Flagellin: study questions on a designed binder

A proline sits partway along one strand of this target, where its ring leaves no backbone N-H to offer a partner. Acidic, polar and greasy residues lie around it, so a binder must satisfy several kinds of chemistry at once. The target is flagellin, the protein that builds bacterial flagella, and the chain shown may be only one of its domains. The binder is a small helical protein of 77 residues. Nothing here was tested at the bench: the structures, and the effects of the edits, are what a structure prediction model computes.

Target sequence: MSGNEQIVNAYFEPADNIPIELDQNKTQDKIKFGVEARICAVSVSHGNNDYVIVSLKKPEDTRPFWKAKFESGLNGQIFIQPIPKNGLTELEVSIEPKEGTQIADSVIVNISYI

Starting binder sequence: SYDRRVMAKLFMFVKGYSLELQRDYARLFKRFREGELTLEQSLRELREFFRKNGASVEELEKEIEATKKEVERELAQ

Here is the predicted structure of the unmutated complex.
């Protein structure tokens, strides 16, 4: 492993992970961390034909603090500066299909946090 | 807790496997998180999922042991 990859791996080794299954019938779930936490990585695994939109929100907010499209397969996002800036004690994770499509297969979202 | 840390860290290993195995693990983790299963019960089910999916139980056992040791070290600090 190159020095750059070793630094990244050490920097992003999360304290904890929570995998969540979402699908057409359960498009959101809420995680209670038990402490104030910040998200340092998200990974998304799915086999749907089109990308799936994943959103992260504080339950009390009206808008997500982060959302992104995830192509089929295993994909992820690392947050060098963990989000949200002020932390959270509960996280709402939601999925949406690409407009005009449906989520025909489960979407596994893993939340890594510190 | 030790139990939760072990289960959470094991998902990092399970991510390298099929989507079906990842679904099995996510469902298992929910039951564990809700208090329906102990750590050892959860690990027994995970081994069965690995066998069912044709995945190496030997590699899983190595990862379980490494994970337990890592968590023990973290909690000893």
């Amino acid at each position: 492993m190159s020095g750059n990859e070793q630094i990244v791996n050490a920097y992003f080794e999360p304290a904890d992970n929570i995998p969540i299954e979402l699908d057409q019938n359960k498009t959101q779930d809420k995680i209670k961390f038990g402490v104030e936490a910040r998200i340092c990585a998200v990974s998304v695994s799915h086999g749907n034909n089109d990308y799936v939109i994943v959103s992260l929100k504080k339950p009390e907010d009206t808008r997500p603090f982060w959302k992104a499209k995830f192509e089929s397969g295993l994909n992820g996002q690392i947050f060098i500066q963990p989000i949200p800036k002020n932390g959270l004690t509960e996280l709402e994770v939601s999925i949406e299909p690409k407009e005009g499509t449906q989520i025909a297969d489960s979407v596994i979202v893993n939340i890594s946090y510190i | 807790s030790y139990d939760r840390r072990v289960m959470a860290k094991l998902f990092m290993f399970v991510k390298g496997y099929s989507l079906e195995l990842q679904r099995d693990y996510a469902r298992l983790f929910k039951r564990f998180r809700e208090g329906e299963l102990t750590l050892e019960q959860s690990l027994r089910e995970l081994r069965e999922f690995f066998r069912k999916n044709g995945a190496s139980v030997e590699e899983l056992e190595k990862e379980i042991e490494a994970t337990k040791k890592e968590v023990e070290r973290e909690l000893a600090q």

The proline is the target's P19, in the strand that runs from D16 to E21. The model places the starting binder nowhere with confidence, so its contacts are unknown. Each mutant below is compared with the best design so far.

1. Problem: Is the R4N, R23F, F29Y mutant predicted to bind the target worse? Solution: Yes, worse. R4 is in the binder's helix 1, and R23 and F29 are in helix 2. The edits remove two positive charges and give one aromatic ring a hydroxyl. Neither design has a trustworthy pose, so no contact explains the result, and the three edits can't be separated. The starting design stays.

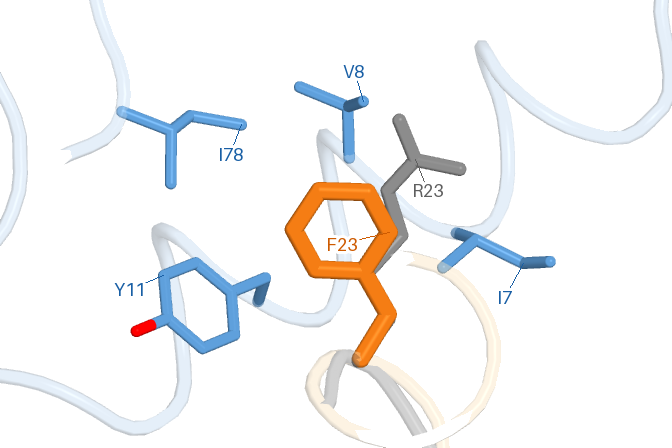
Close-up of R23F, with the old binder laid onto the new pose and target residues I7, V8, Y11 and I78 drawn; the old side chain is gray, the new one orange and the target blue. In every panel, a dashed line is a polar contact in that particular model; a bond that most other predictions lack is treated as absent in the text.

2. Problem: Is the pair F11L and R27K predicted to be deleterious to binding of the target? Solution: Yes, deleterious. F11L, in helix 1, swaps an aromatic ring for a smaller greasy chain, while R27K, in helix 2, keeps the positive charge. The loss of the ring may matter more, but without a confident pose before or after, that is only a guess. Neither edit is kept.

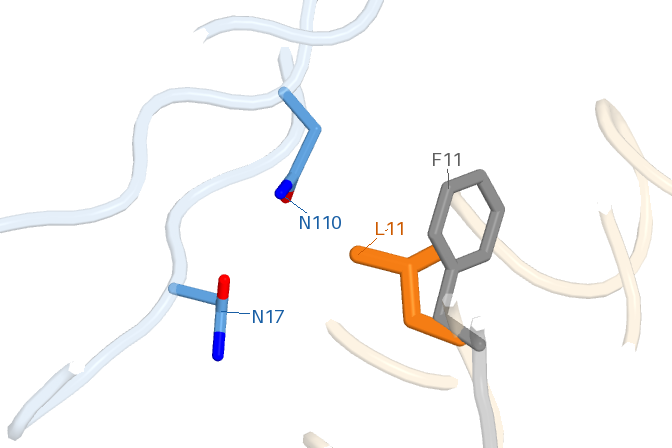
Close-up of F11L, with the old binder laid onto the new pose and target residues N17 and N110 drawn.

3. Problem: We are deciding which designs to keep, so should the R23Y, R27L mutant bind the target worse than the best design so far? Solution: Yes, it is predicted to bind worse. Both edits replace a charged arginine in helix 2 with an uncharged residue. Losing two positive charges near a target with many acids could hurt, but the model offers no reliable contacts to check this. The starting design stays.

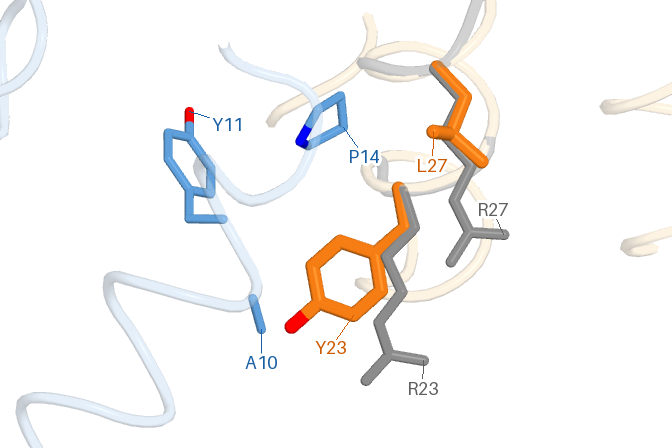
Close-up of R23Y and R27L, with the old binder laid onto the new pose and target residues A10, Y11 and P14 drawn.

4. Problem: Is the A8S mutant predicted to bind the target worse? Solution: No, far better. This single edit in helix 1 comes with a confident pose, the first so far. S8 packs against the target's N17, and its side chain hydrogen-bonds to both the backbone and the side chain of N17. The binder's own backbone at S8 bonds to N17 too. Alanine has no hydroxyl for the side-chain bonds, which probably explains much of the gain. A8S is carried forward.

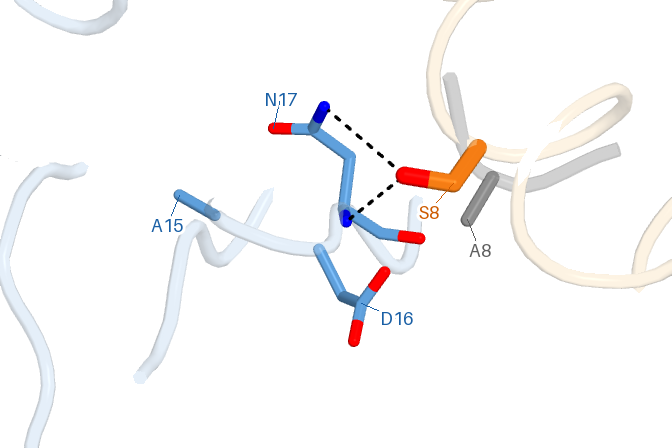
Close-up of A8S, with target residues A15, D16 and N17 drawn.

5. Problem: Is the pair S8A and F29K predicted to be deleterious to binding of the target? Solution: Yes, strongly so. The confident pose disappears. Before the edits, S8 held N17, and F29 in helix 2 packed against I18 and P19. S8A alone would simply restore the starting design, already predicted to be far weaker, so that edit is enough to account for a large loss. What F29K adds can't be told. S8 and F29 stay.

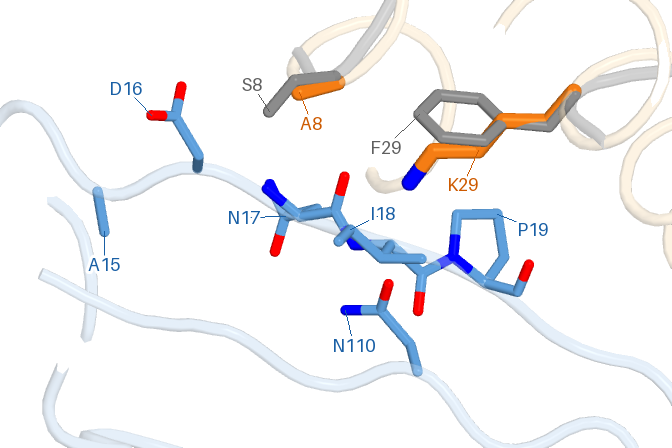
Close-up of S8A and F29K, with the mutant laid onto the earlier design's pose and target residues A15, D16, N17, I18, P19 and N110 drawn.

6. Problem: Should the F29I, R33Y, E74D mutant bind the target worse than the best design so far? Solution: Yes, far worse by prediction. I29 still packs on P19 but loses I18. Further along helix 2, Y33 keeps I18 but trades a side-chain bond to the backbone of K32 for one to the backbone of N17. In helix 4, D74 leaves a negative charge near the target's E13, as E74 did. The smaller, non-aromatic I29 may cover the strand less well, though the edits came together. None is kept.

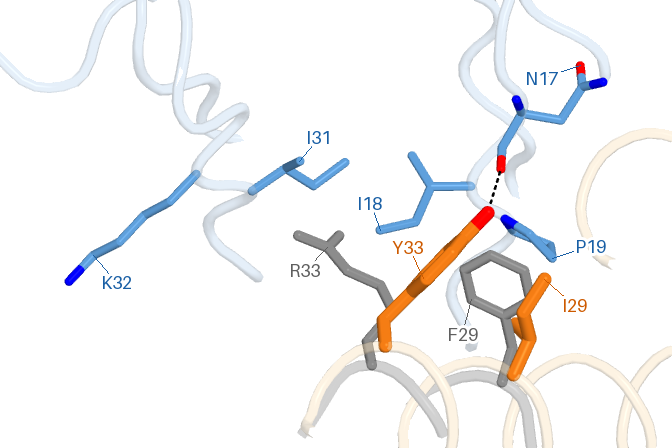
Close-up of R33Y and F29I, with target residues N17, I18, P19, I31 and K32 drawn.

7. Problem: Is the R4K, L19D mutant predicted to bind the target worse? Solution: Yes, far worse, and the confident pose is lost. R4 had only a marginal contact with Y113, and lysine keeps its charge. L19, in helix 2, had packed on S45 and H46. Aspartate is shorter and charged, so it is a poor substitute for leucine's greasy contact; L19D is the likelier culprit, though not proven. Both edits are dropped.

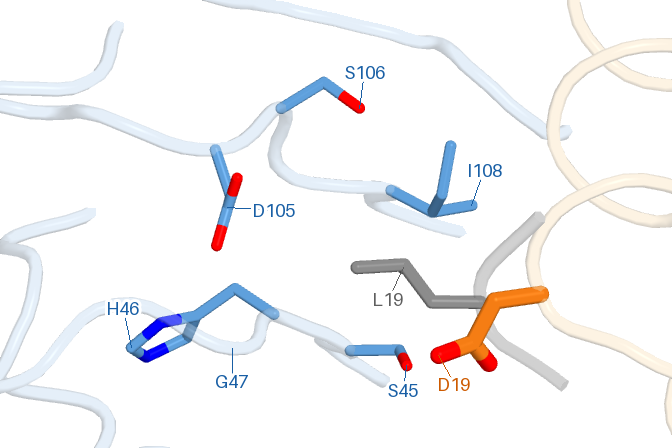
Close-up of L19D, with target residues S45, H46, G47, D105, S106 and I108 drawn.

8. Problem: Is the pair R4Q and A26L predicted to be deleterious to binding of the target? Solution: Yes, severely, and again no confident pose remains. A26, in helix 2, had packed on P19 and I20, while R4 only grazed Y113. Leucine is much bulkier than alanine and may not fit where A26 lies against the strand. That is an inference, since R4Q changed at the same time. Both positions keep their old residues.

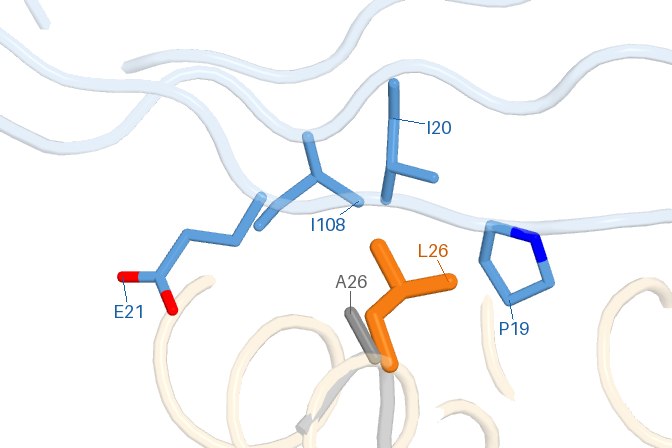
Close-up of A26L, with the mutant laid onto the earlier design's pose and target residues P19, I20, E21 and I108 drawn.

9. Problem: Should the F29M, R33H, E70Q mutant bind the target worse than the best design so far? Solution: Yes, the model expects it to be far worse. M29 keeps P19 but loses I18. H33 keeps I18 but loses the side-chain bond to the backbone of K32, and Q22 no longer packs on I108. E70Q, in helix 4, removes a negative charge near E13, yet the mutant still fails. The lost contacts in helix 2 probably outweigh that relief. No edit is kept.

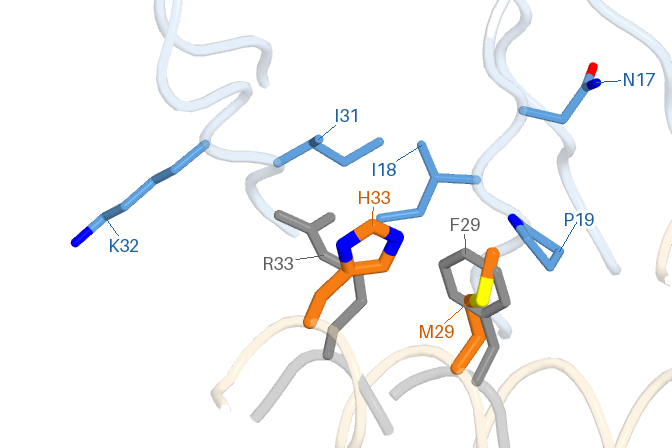
Close-up of F29M and R33H, with target residues N17, I18, P19, I31 and K32 drawn.

10. Problem: Is the R23K, E70R mutant predicted to bind the target worse? Solution: No, better. K23 keeps the salt bridge to D105 and the packing on S106 and I108, but gives up R23's contact with E21 and bond to S106. R70 lies at the edge of E13, where E70 had set one negative charge near another. Ending that repulsion may help, though the two edits aren't separated. Elsewhere, the side chains of R5 and K9 gain bonds to the backbones of P14 and E13, while S8 gains packing on D16 but loses its bond to the N17 side chain. Both edits are carried forward.

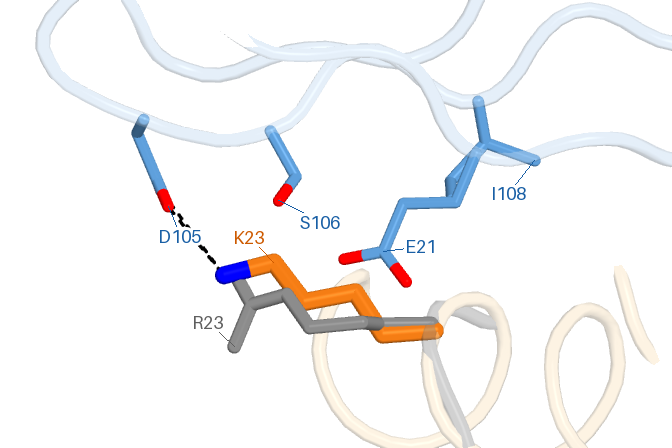
Close-up of R23K, with target residues E21, D105, S106 and I108 drawn.

11. Problem: Is the trio L46V, K69A and E74M predicted to be deleterious to binding of the target? Solution: No; it is advantageous. L46 in helix 3 and K69 in helix 4 have no steady contact with the target, before or after. E74 had placed its negative charge near E13, whereas M74 packs on E13. Removing that repulsion is a plausible reason, but the other two edits can't be ruled out. K9 also gains a side-chain bond to the backbone of A15, and S8 loses its packing on D16. All three edits are carried forward.

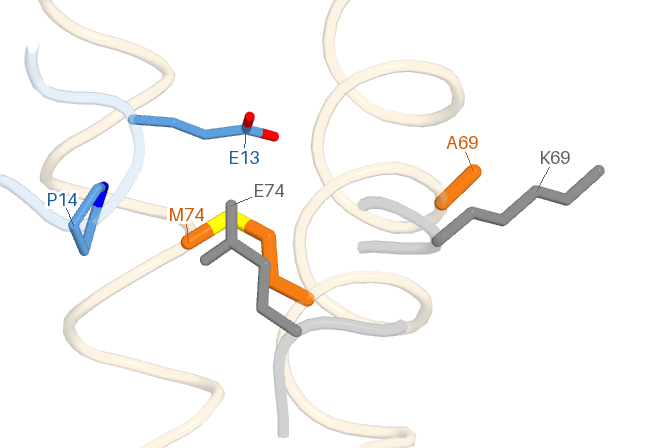
Close-up of E74M and K69A, with target residues E13 and P14 drawn.

12. Problem: Should the F13N, Q22R, R33P mutant bind the target worse than the best design so far? Solution: Yes, far worse by prediction. F13 has no steady contact with the target, and neither does N13. R22 packs on L74 in place of Q22's bond to S45 and packing on I108, and P33 loses I18. K9 gains a salt bridge with E13 in place of its bond to that residue's backbone, and M12 reaches N110, but R5 loses its salt bridge with D16 and S8 its backbone bond to N17. Proline fits poorly within a helix, so R33P may do some of the harm; the trial doesn't isolate it. All three are dropped.

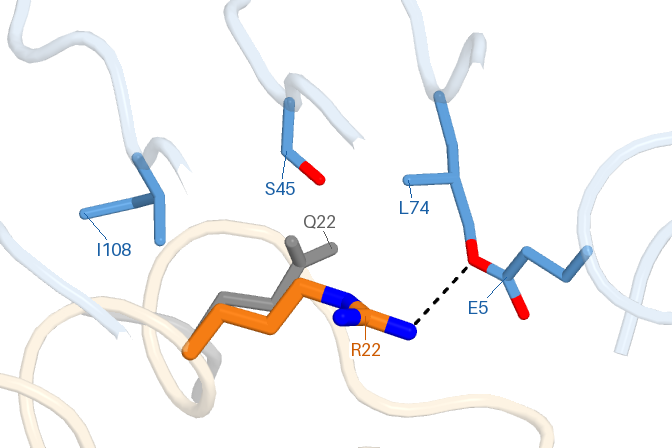
Close-up of Q22R, with target residues E5, S45, L74 and I108 drawn.

13. Problem: Is the R4S mutant predicted to bind the target worse? Solution: No, about equally. R4 made only a slight contact with Y113, and S4 makes no steady one. So little was there to lose that the neutral result is unsurprising. The edit isn't carried forward, and R4 stays.

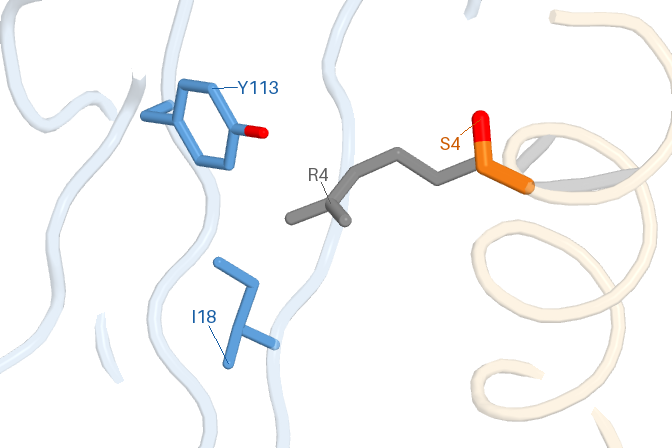
Close-up of R4S, with target residues I18 and Y113 drawn.

14. Problem: Is the trio Q22R, F29M and R33H predicted to be deleterious to binding of the target? Solution: Yes, deleterious. R22 gains a salt bridge with E5 and packs on L74, but loses S45 and I108. M29 again keeps P19 without I18, while H33 adds contact with D16. The whole pose shifts, and R5 loses its salt bridge with D16, K9 its bond to the backbone of E13 and S8 its packing on N17. The new charge pairing apparently doesn't repay these losses, and no single edit can be blamed. None is kept.

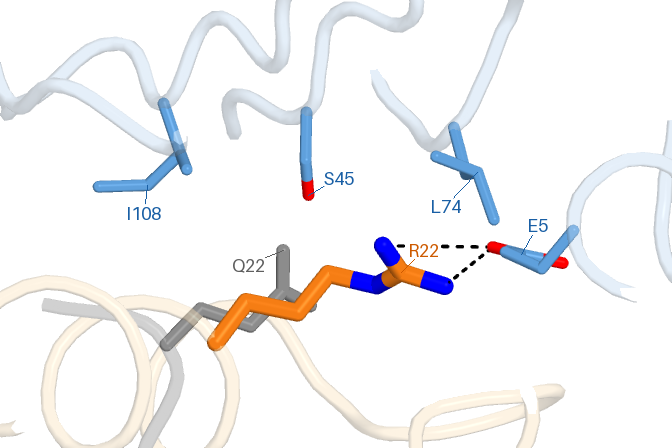
Close-up of Q22R, with target residues E5, S45, L74 and I108 drawn.

15. Problem: Should the R4N, M12R, Q22L mutant bind the target worse than the best design so far? Solution: Yes, far worse, the model predicts. M12, in helix 1, had packed on E5, V8 and N17; R12 instead pairs with E13 and bonds to the backbone of F12. L22 keeps I108 but, having no polar group, loses the bond to S45. S8 stops packing on N17, and M74 on E13. Trading greasy contact for charge at M12 may be costly, but Q22L changed too. All three edits are dropped.

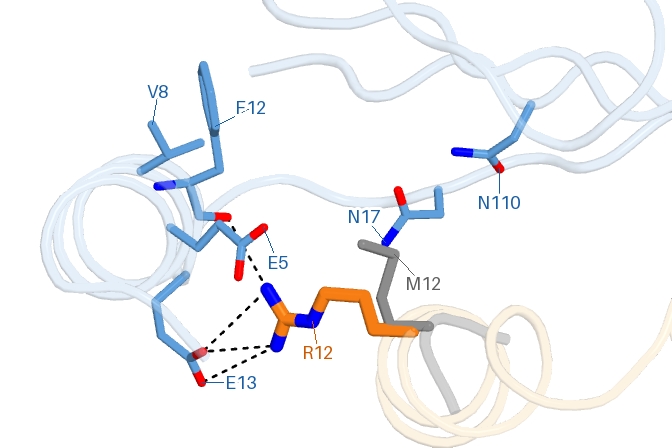
Close-up of M12R, with target residues E5, V8, F12, E13, N17 and N110 drawn.

16. Problem: Is the S8H mutant predicted to bind the target worse? Solution: Yes, far worse, from this edit alone. H8 keeps the backbone bond to N17 and the side-chain bond to N17's backbone, and it packs on D16, N17, I18 and Y113. It loses the bond to the N17 side chain, and M74 leaves E13. The contact list looks rich, so it doesn't fully explain so large a drop; histidine's bulk may strain a spot that suits a small residue. S8 stays.

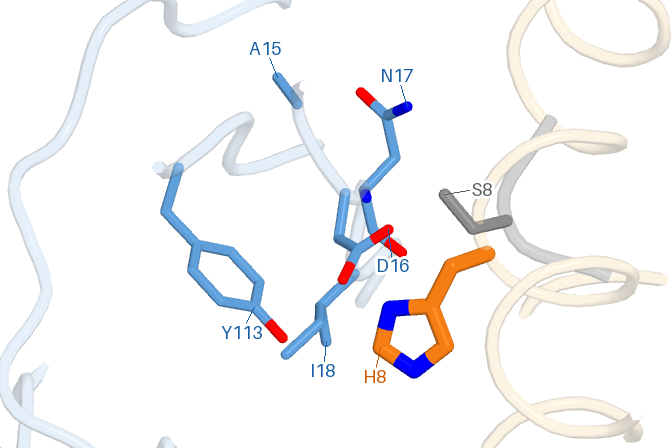
Close-up of S8H, with target residues A15, D16, N17, I18 and Y113 drawn.

The best design overall is therefore the one reached in problem 11, with A8S, R23K, E70R, L46V, K69A and E74M. It is predicted to bind far better than the start.

Final binder sequence: SYDRRVMSKLFMFVKGYSLELQKDYARLFKRFREGELTLEQSLREVREFFRKNGASVEELEKEIEATKARVERMLAQ

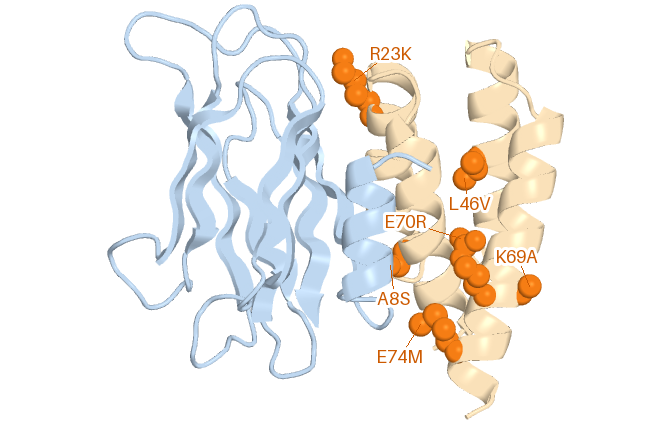
The whole final complex, with the target in pale blue, the binder in pale orange and the side chains that differ from the start as orange spheres.

What does this target want from a binder? The predictions favor, above all, a small side chain with a hydroxyl at position 8, facing N17: alanine and histidine there are both far worse, and these are the clearest results. Around it, the best design uses R5 to pair with D16 and K9 to bond to the backbones of E13 and A15.

Helix 2 should lie against the strand and its neighbors with greasy or compact residues: L19 by S45 and H46, A26 by P19 and I20, and F29 by I18 and P19. Every replacement tried at these three positions sat in a losing mutant, but always beside other edits, so the case is suggestive. The same holds for M12, beside E5, V8 and N17, and for Q22, which joins a polar bond to S45 with packing on I108.

Positive charge suits position 23, near D105, where lysine serves in the best design, and position 27, where R27 pairs with E21. Near E13, the predictions favor avoiding acids at positions 70 and 74; arginine and methionine there belong to winning mutants, though neither was tested alone. Position 4 seems to matter little, since serine does about as well as arginine.